Mutations in a minibinder against a Chloroflexota response regulatory domain

The target is a response regulatory domain-containing protein from Chloroflexota, possibly just one domain of it: MAIPTDTRVLIIDDNSGDASVLQKLLGRMDLAYDVLYDTRTLFDDLARVPKPNVVFLDLEIPGTNGYEVLTIIRSIPDFDGVPVVAYTANSAEMVNCQRAGFHSFMGKPIRSSDFASNLERILNNDPVWEVR

The starting design is a helical minibinder of 92 residues: MSELRRRFLEIAERKARRELERVLSEEELRELERARWLASFIGEAMEMLVEKKGWSEEEVREHLRGVLERSFNIAAVEFAKEVLRELGEERR

Folding the sequences together gives this model.
Amino acid sequence: MAIPTDTRVLIIDDNSGDASVLQKLLGRMDLAYDVLYDTRTLFDDLARVPKPNVVFLDLEIPGTNGYEVLTIIRSIPDFDGVPVVAYTANSAEMVNCQRAGFHSFMGKPIRSSDFASNLERILNNDPVWEVR
Amino acid sequence: MSELRRRFLEIAERKARRELERVLSEEELRELERARWLASFIGEAMEMLVEKKGWSEEEVREHLRGVLERSFNIAAVEFAKEVLRELGEERR
């Protein structure tokens, strides 16, 4: 299945290197994206960015708990139905992410060979739960 | 600031000040700071829903209660649940 060309992705990750990997993958697919490198002004930032079709959320942002960020995103009705994907090096969190209601889980480092198919699944509401 | 957000944050600050009356470990201090951070953002969500979406206070409280109930059970979420519960009790 093709990914719609008007797909927008939001990346929330304080690590510019990890965010850069995702940005390069999305760029090769000609998909629009926005990046939030911290969460100190998260509510204002979410109100400012164009509404995404998917959110990639790093669980290991300093000073912030990723489960708190998920709670904030869910508190905004405009984000209802938008899949939030946990994106982390910490595979031990997978079960907790599932219980917390993350749509999907992708471990760092991202395998470029799998990313497009995984993104297509997520956008079609077919959860991805992958470690490593 | 909307009246709902103001009342929510006042309860949150009162509860946080009560916790600070105890001797807290470094980890407990970090957890309290995260709880206050989350409460601040919940307050912003309350203001947006009331001021921009025109929701009633009851609709906002029920929405946020549902969000918090579905949330992963961490100290910050439990703190926000308690603040929200107390806010609802003030209405009775």

The site on the target combines nonpolar residues, including Leu42, Phe43, Tyr67, Ile72 and Pro77, with polar Thr71 and Ser75 and acidic Asp44, Glu68 and Asp78. All structures and binding outcomes here are computed predictions, not measurements.

The first variant changes alanine 76 to isoleucine in the binder's fourth helix, where the alanine rests against the target's Glu68. Predicted binding is sharply down from the starting design. No reliable bound structure emerges, perhaps because a branched side chain does not fit.

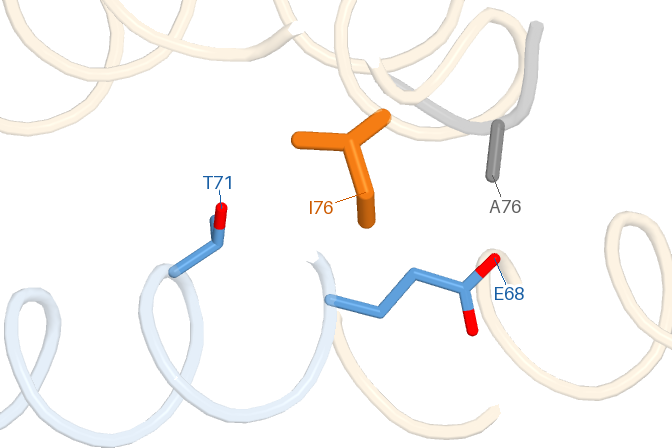
Alanine 76 to isoleucine, overlaid on the earlier pose, with the old side chain gray, the new one orange and target Glu68 and Thr71 blue. The close-ups each come from a single predicted structure, whose polar contacts are dashed; only those that persist from model to model count as bonds in the text.

Leucine 49 to arginine, in the second helix, replaces a contact with the target's Pro77. The computed result is a large loss relative to the starting design. The binder cannot be placed confidently, and a charged group probably makes a poor partner for the nonpolar proline ring.

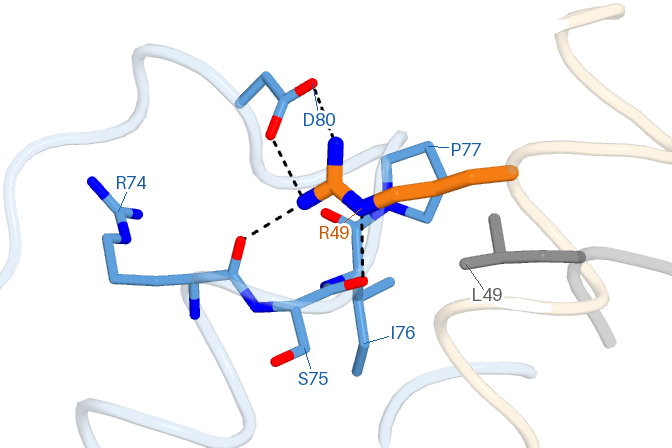
Leucine 49 to arginine, with target Ser75, Ile76 and Pro77.

Glutamate 44 to leucine comes together with glutamate 59 to glutamine. In the second helix, Glu44 lies against the target's Phe43 and near its like-charged Asp44, while Glu59, in the third, has no steady target contact. The pair yields a tighter predicted binder and is carried forward. Leu44 keeps the Phe43 contact without the charge, but the gain cannot be assigned to either mutation alone.

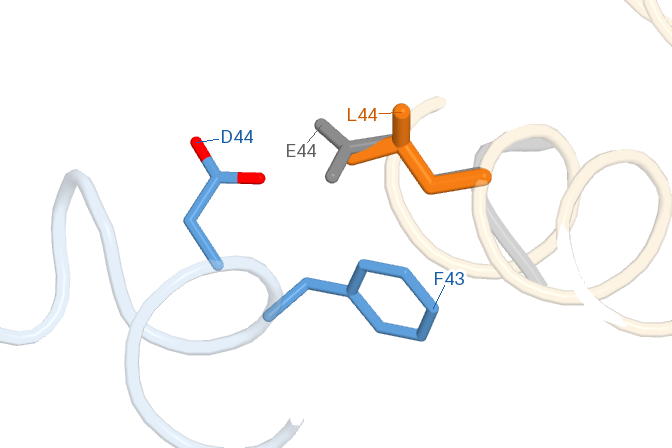
Glutamate 44 to leucine, with target Phe43 and Asp44.

Tryptophan 37 to phenylalanine alters a second-helix residue that touches the target's Ile72. Modelled affinity is far lower than for the best design so far. No dependable pose results, suggesting that the indole's size or its hydrogen-bond donor matters.

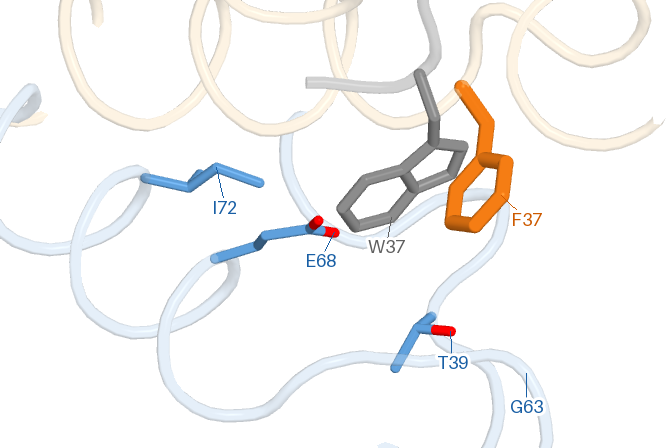
Tryptophan 37 to phenylalanine, overlaid on the earlier pose, with target Thr39, Glu68 and Ile72.

Arginine 70 to tyrosine changes a third-helix residue that only grazes the target's Ala100. We'd expect much weaker binding than with the best design so far. Tyrosine also just brushes Ala100, and the binder's Ile74 loses contact with the target's Glu68. These small changes do not explain so large a drop.

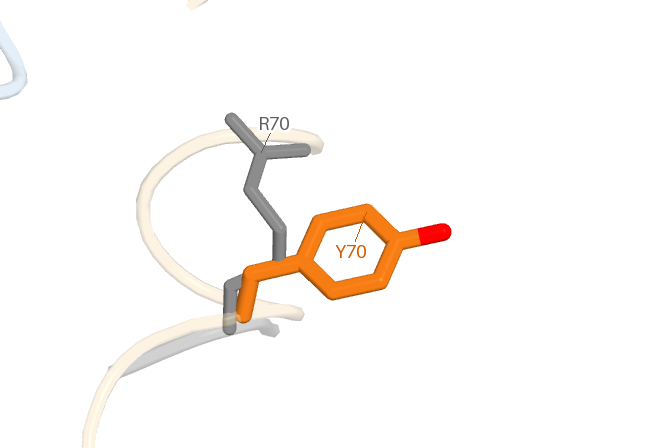
Arginine 70 to tyrosine, with no target residue close enough to draw.

Alanine 76 to threonine returns to the methyl group beside the target's Glu68. Following this mutation, the modelled complex shows badly impaired binding and an uncertain arrangement. Polar and nonpolar branched replacements fare alike, which points to limited room.

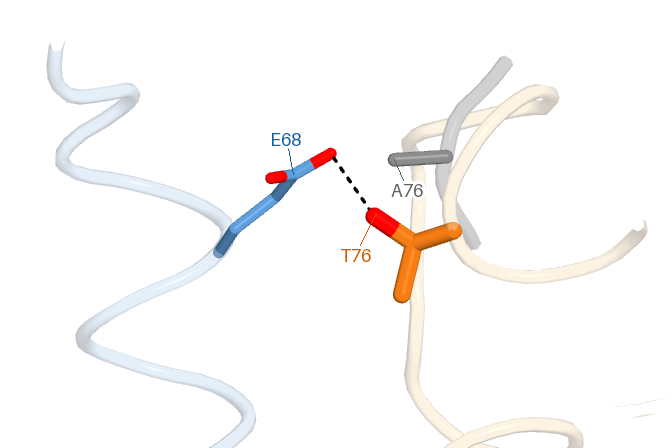
Alanine 76 to threonine, with target Glu68.

Leucine 44 to lysine puts a positive charge on a side chain lying against the target's Phe43. Predicted binding is flat, so leucine stays. Lysine keeps that contact and adds a salt bridge to the target's Asp44, which may only repay the cost of shedding water.

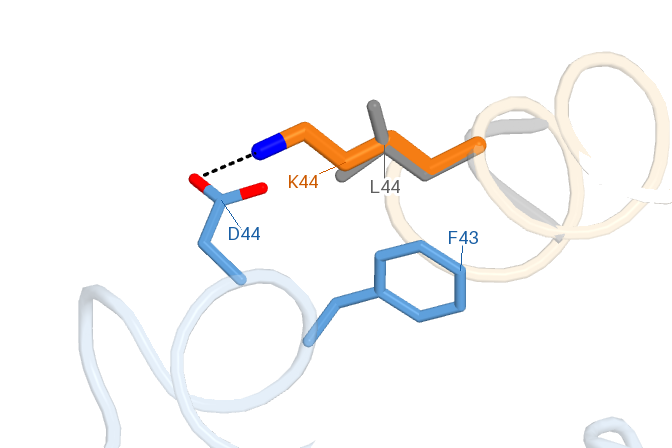
Leucine 44 to lysine, with target Phe43 and Asp44.

Phenylalanine 72 to threonine changes a binder loop residue that meets the target's Tyr67, Asn96, Arg99 and Ala100. The prediction is a large loss relative to the best design so far. No clear binding mode remains, probably because threonine cannot span the surface the ring covers.

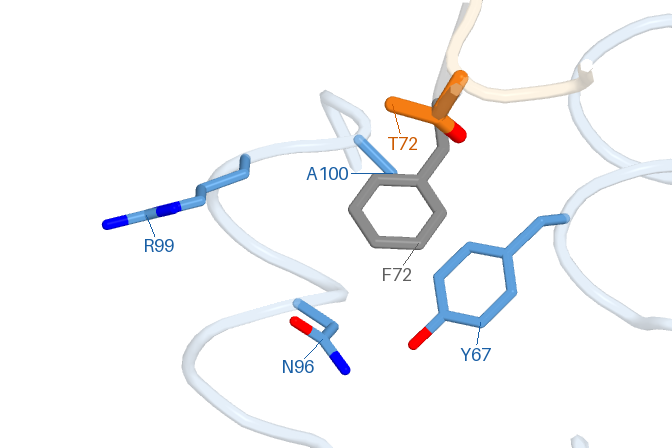
Phenylalanine 72 to threonine, overlaid on the earlier pose, with target Tyr67, Asn96, Arg99 and Ala100.

Arginine 34 to asparagine replaces a second-helix residue that touches the target's Asn65 and forms a salt bridge with its Glu68. This yields a far looser predicted binder, with no trustworthy pose. Short, neutral asparagine presumably supplies neither the reach nor the charge.

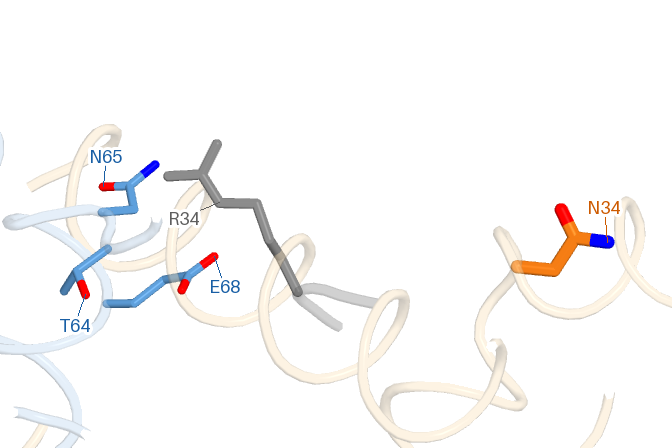
Arginine 34 to asparagine, overlaid on the earlier pose, with target Thr64, Asn65 and Glu68.

Methionine 48 to tyrosine changes a second-helix contact with the target's Phe43 and Ile76. Computed affinity is higher, and the mutation is kept. Tyrosine lies against the target's Phe43 and Ala47 and hydrogen-bonds to its Asp78. A ring tipped with a hydroxyl seems to suit this border between nonpolar and acidic surface.

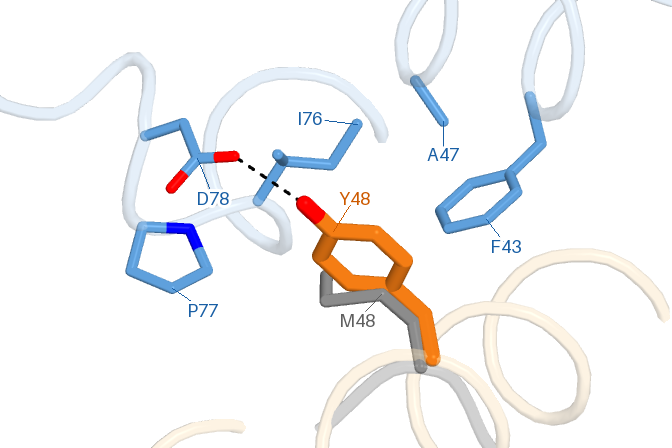
Methionine 48 to tyrosine, with target Phe43, Ala47, Ile76 and Asp78.

Serine 71 to glutamine lengthens a binder loop residue that hydrogen-bonds to the target's Thr71. We'd expect weaker binding than with the best design so far. Glutamine only skims the target's Tyr67, Leu70, Thr71 and Ala100, and the binder's Ala45 and Ile74 lose contacts. The longer side chain may unseat the loop.

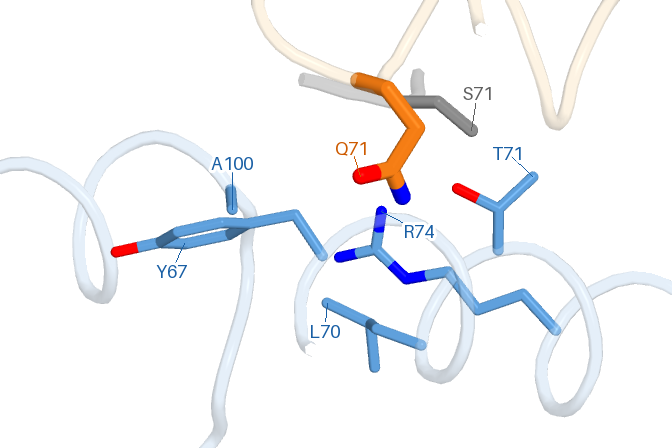
Serine 71 to glutamine, with target Tyr67, Leu70, Thr71 and Ala100.

Lysine 53 to asparagine, in the second helix, replaces a salt-bridge partner of the target's Asp78. The modelled complex then shows impaired binding. Asparagine scarcely reaches the target's Pro77, while the binder's Tyr48 loses its hydrogen bond and Ala76 its contact. The new side chain is probably too short to engage Asp78.

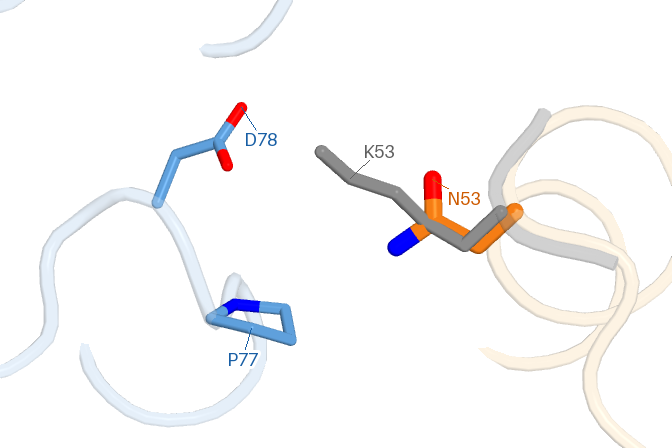
Lysine 53 to asparagine, with target Pro77 and Asp78.

Alanine 45 to valine enlarges a second-helix residue facing the target's Phe43. Predicted binding is up, and valine is carried forward. It touches the target's Phe43 and Ser75, while the binder's Phe41 and Tyr48 gain packing against the target's Arg40 and Asp78, respectively. The added methyl groups likely fill spare space.

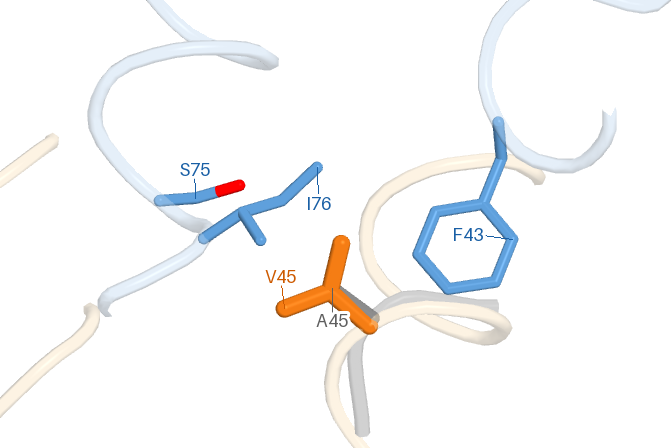
Alanine 45 to valine, with target Phe43, Ser75 and Ile76.

Leucine 49 to glutamate revisits the contact with the target's Pro77. The computed result is a large loss, with no well-defined complex. Both charges fare poorly here, so the position appears to need a nonpolar side chain.

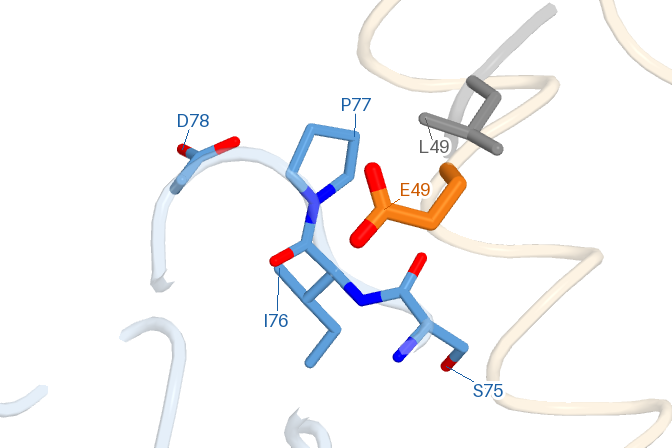
Leucine 49 to glutamate, overlaid on the earlier pose, with target Pro77 and Asp78.

Lysine 53 to tyrosine puts an aromatic residue in place of the one salt-bridged to the target's Asp78. This yields a binder predicted to match the best design so far, and lysine stays. Tyrosine hydrogen-bonds to Asp78 and the binder's Lys52 takes over the salt bridge, which plausibly compensates.

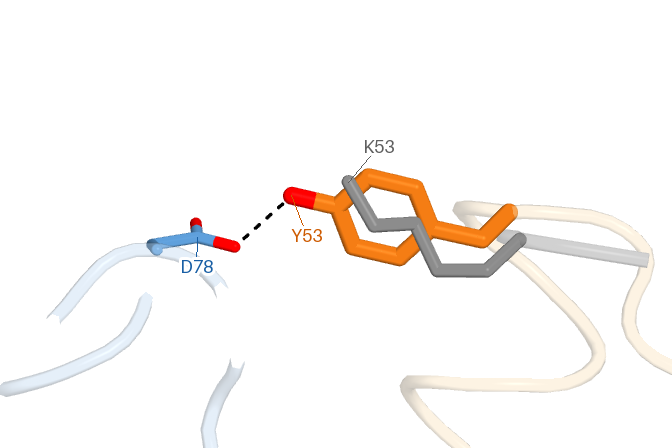
Lysine 53 to tyrosine, with target Asp78.

Serine 71 to methionine replaces the hydroxyl bonded to the target's Thr71 with a long nonpolar group. Modelled affinity is lower. Methionine meets the target's Tyr67 and Leu70, and the binder's Ile74 also reaches Tyr67, but its Phe72 loses the target's Tyr67, Asn96 and Ala100. The extra bulk seems to displace that neighbouring ring.

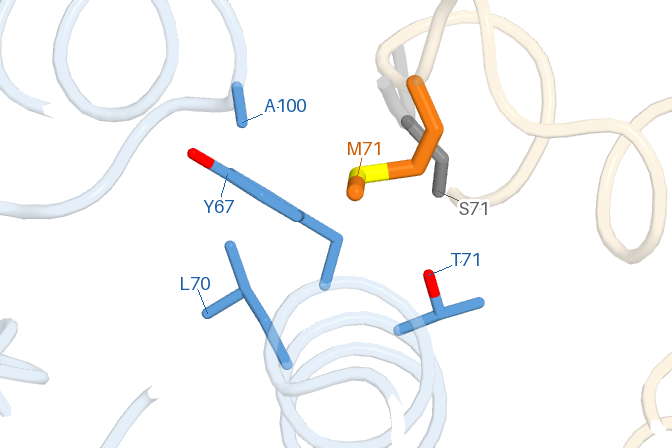
Serine 71 to methionine, with target Tyr67, Leu70 and Thr71.

Isoleucine 74 to threonine changes a binder loop residue resting on the target's Glu68. We'd expect stronger binding, and the mutation is kept. Threonine retains the contact and adds a hydrogen bond to Glu68, although the binder's Phe41 leaves the target's Arg40. A hydroxyl probably suits the carboxylate better than hydrocarbon does.

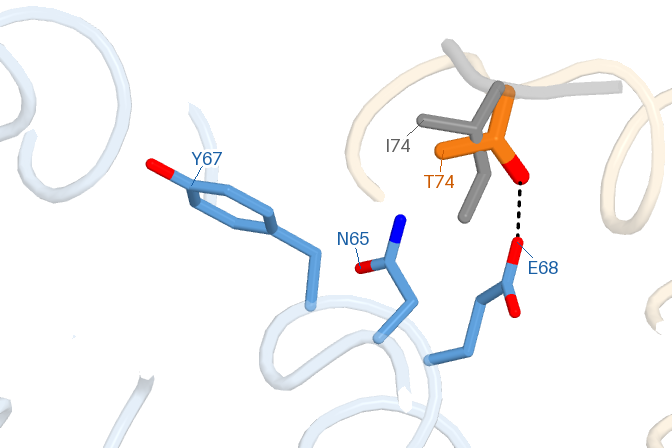
Isoleucine 74 to threonine, with target Asn65, Tyr67 and Glu68.

Leucine 44 to glutamate restores the original residue at a contact with the target's Phe43. The modelled complex shows essentially unchanged binding, so leucine stays. Glutamate still touches Phe43 despite the target's nearby Asp44. Charge seems to matter little here, which cautions against crediting the earlier paired gain to leucine.

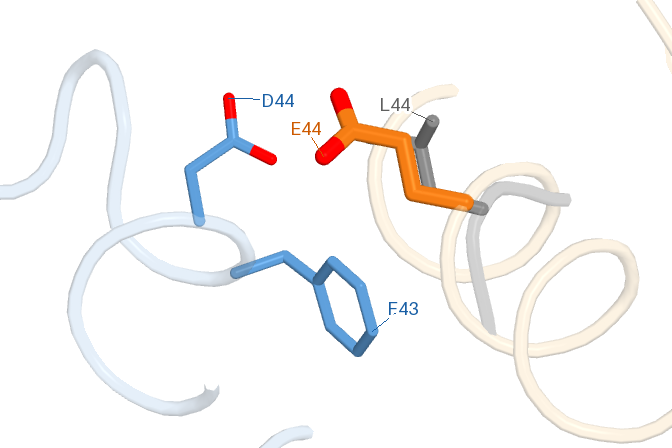
Leucine 44 to glutamate, with target Phe43 and Asp44.

Phenylalanine 41 to glutamine replaces a second-helix ring set against the target's Leu42, Phe43 and Ile72. Predicted binding is up, and glutamine is kept. It hydrogen-bonds to the backbone of Leu42 and Phe43 and still touches Ile72. The binder's Trp37 trades Ile72 for Leu42 and bonds to the backbone of the target's Thr39, while the binder's His63 loses packing against the target's Ser75. Satisfying backbone polar groups apparently outweighs the lost nonpolar contact.

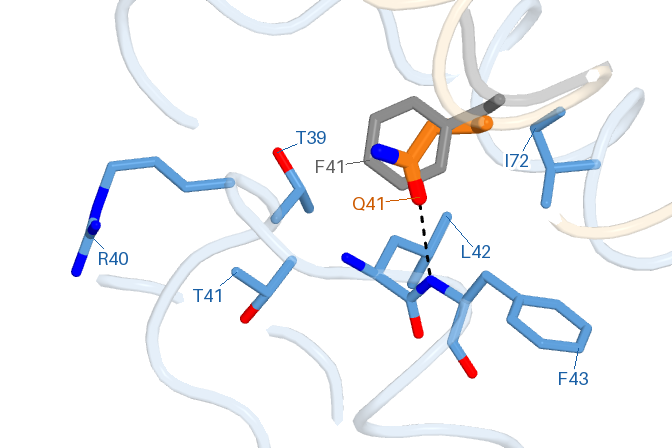
Phenylalanine 41 to glutamine, with target Thr39, Leu42, Phe43 and Ile72.

This last variant is the best overall, with a confidently modelled interface and far better predicted binding than the start. It carries Gln41, Leu44, Val45, Tyr48, Gln59 and Thr74: MSELRRRFLEIAERKARRELERVLSEEELRELERARWLASQIGLVMEYLVEKKGWSEEQVREHLRGVLERSFNTAAVEFAKEVLRELGEERR

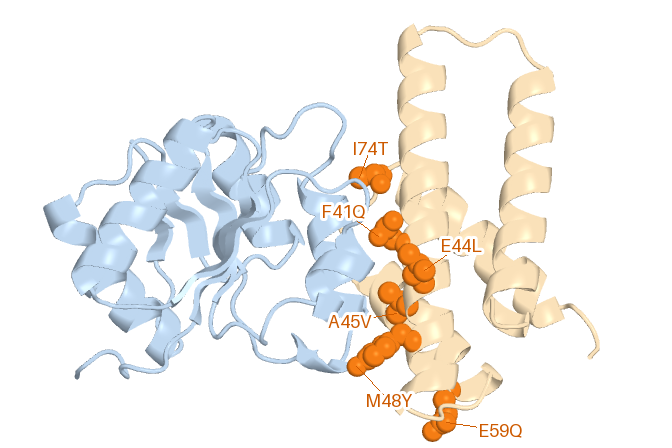
The final complex, with the target pale blue, the binder pale orange and side chains that differ from the start as orange spheres.

The predictions favor a binder that covers this target's nonpolar patches and hydrogen-bonds along their edges. On the binder's second helix, that means tryptophan at 37, an amide at 41 to meet the target's backbone, valine at 45 against the target's Phe43, and nonpolar leucine at 49 against its Pro77. The target's Asp78 is well served by tyrosine at binder position 48 and a long donor, lysine or tyrosine, at 53. In the binder's loop, the predictions favor small hydroxyl-bearing residues at 71 and 74, for the target's Thr71 and Glu68, and an aromatic ring at 72.

Binder position 44 tolerates leucine or either charge. The predictions disfavor branching at 76, long side chains at 71, charge at 49, and smaller residues at 37, 53 or 72. They also favor keeping the binder's Arg34 and Arg70, although neither is among the final design's steady contacts.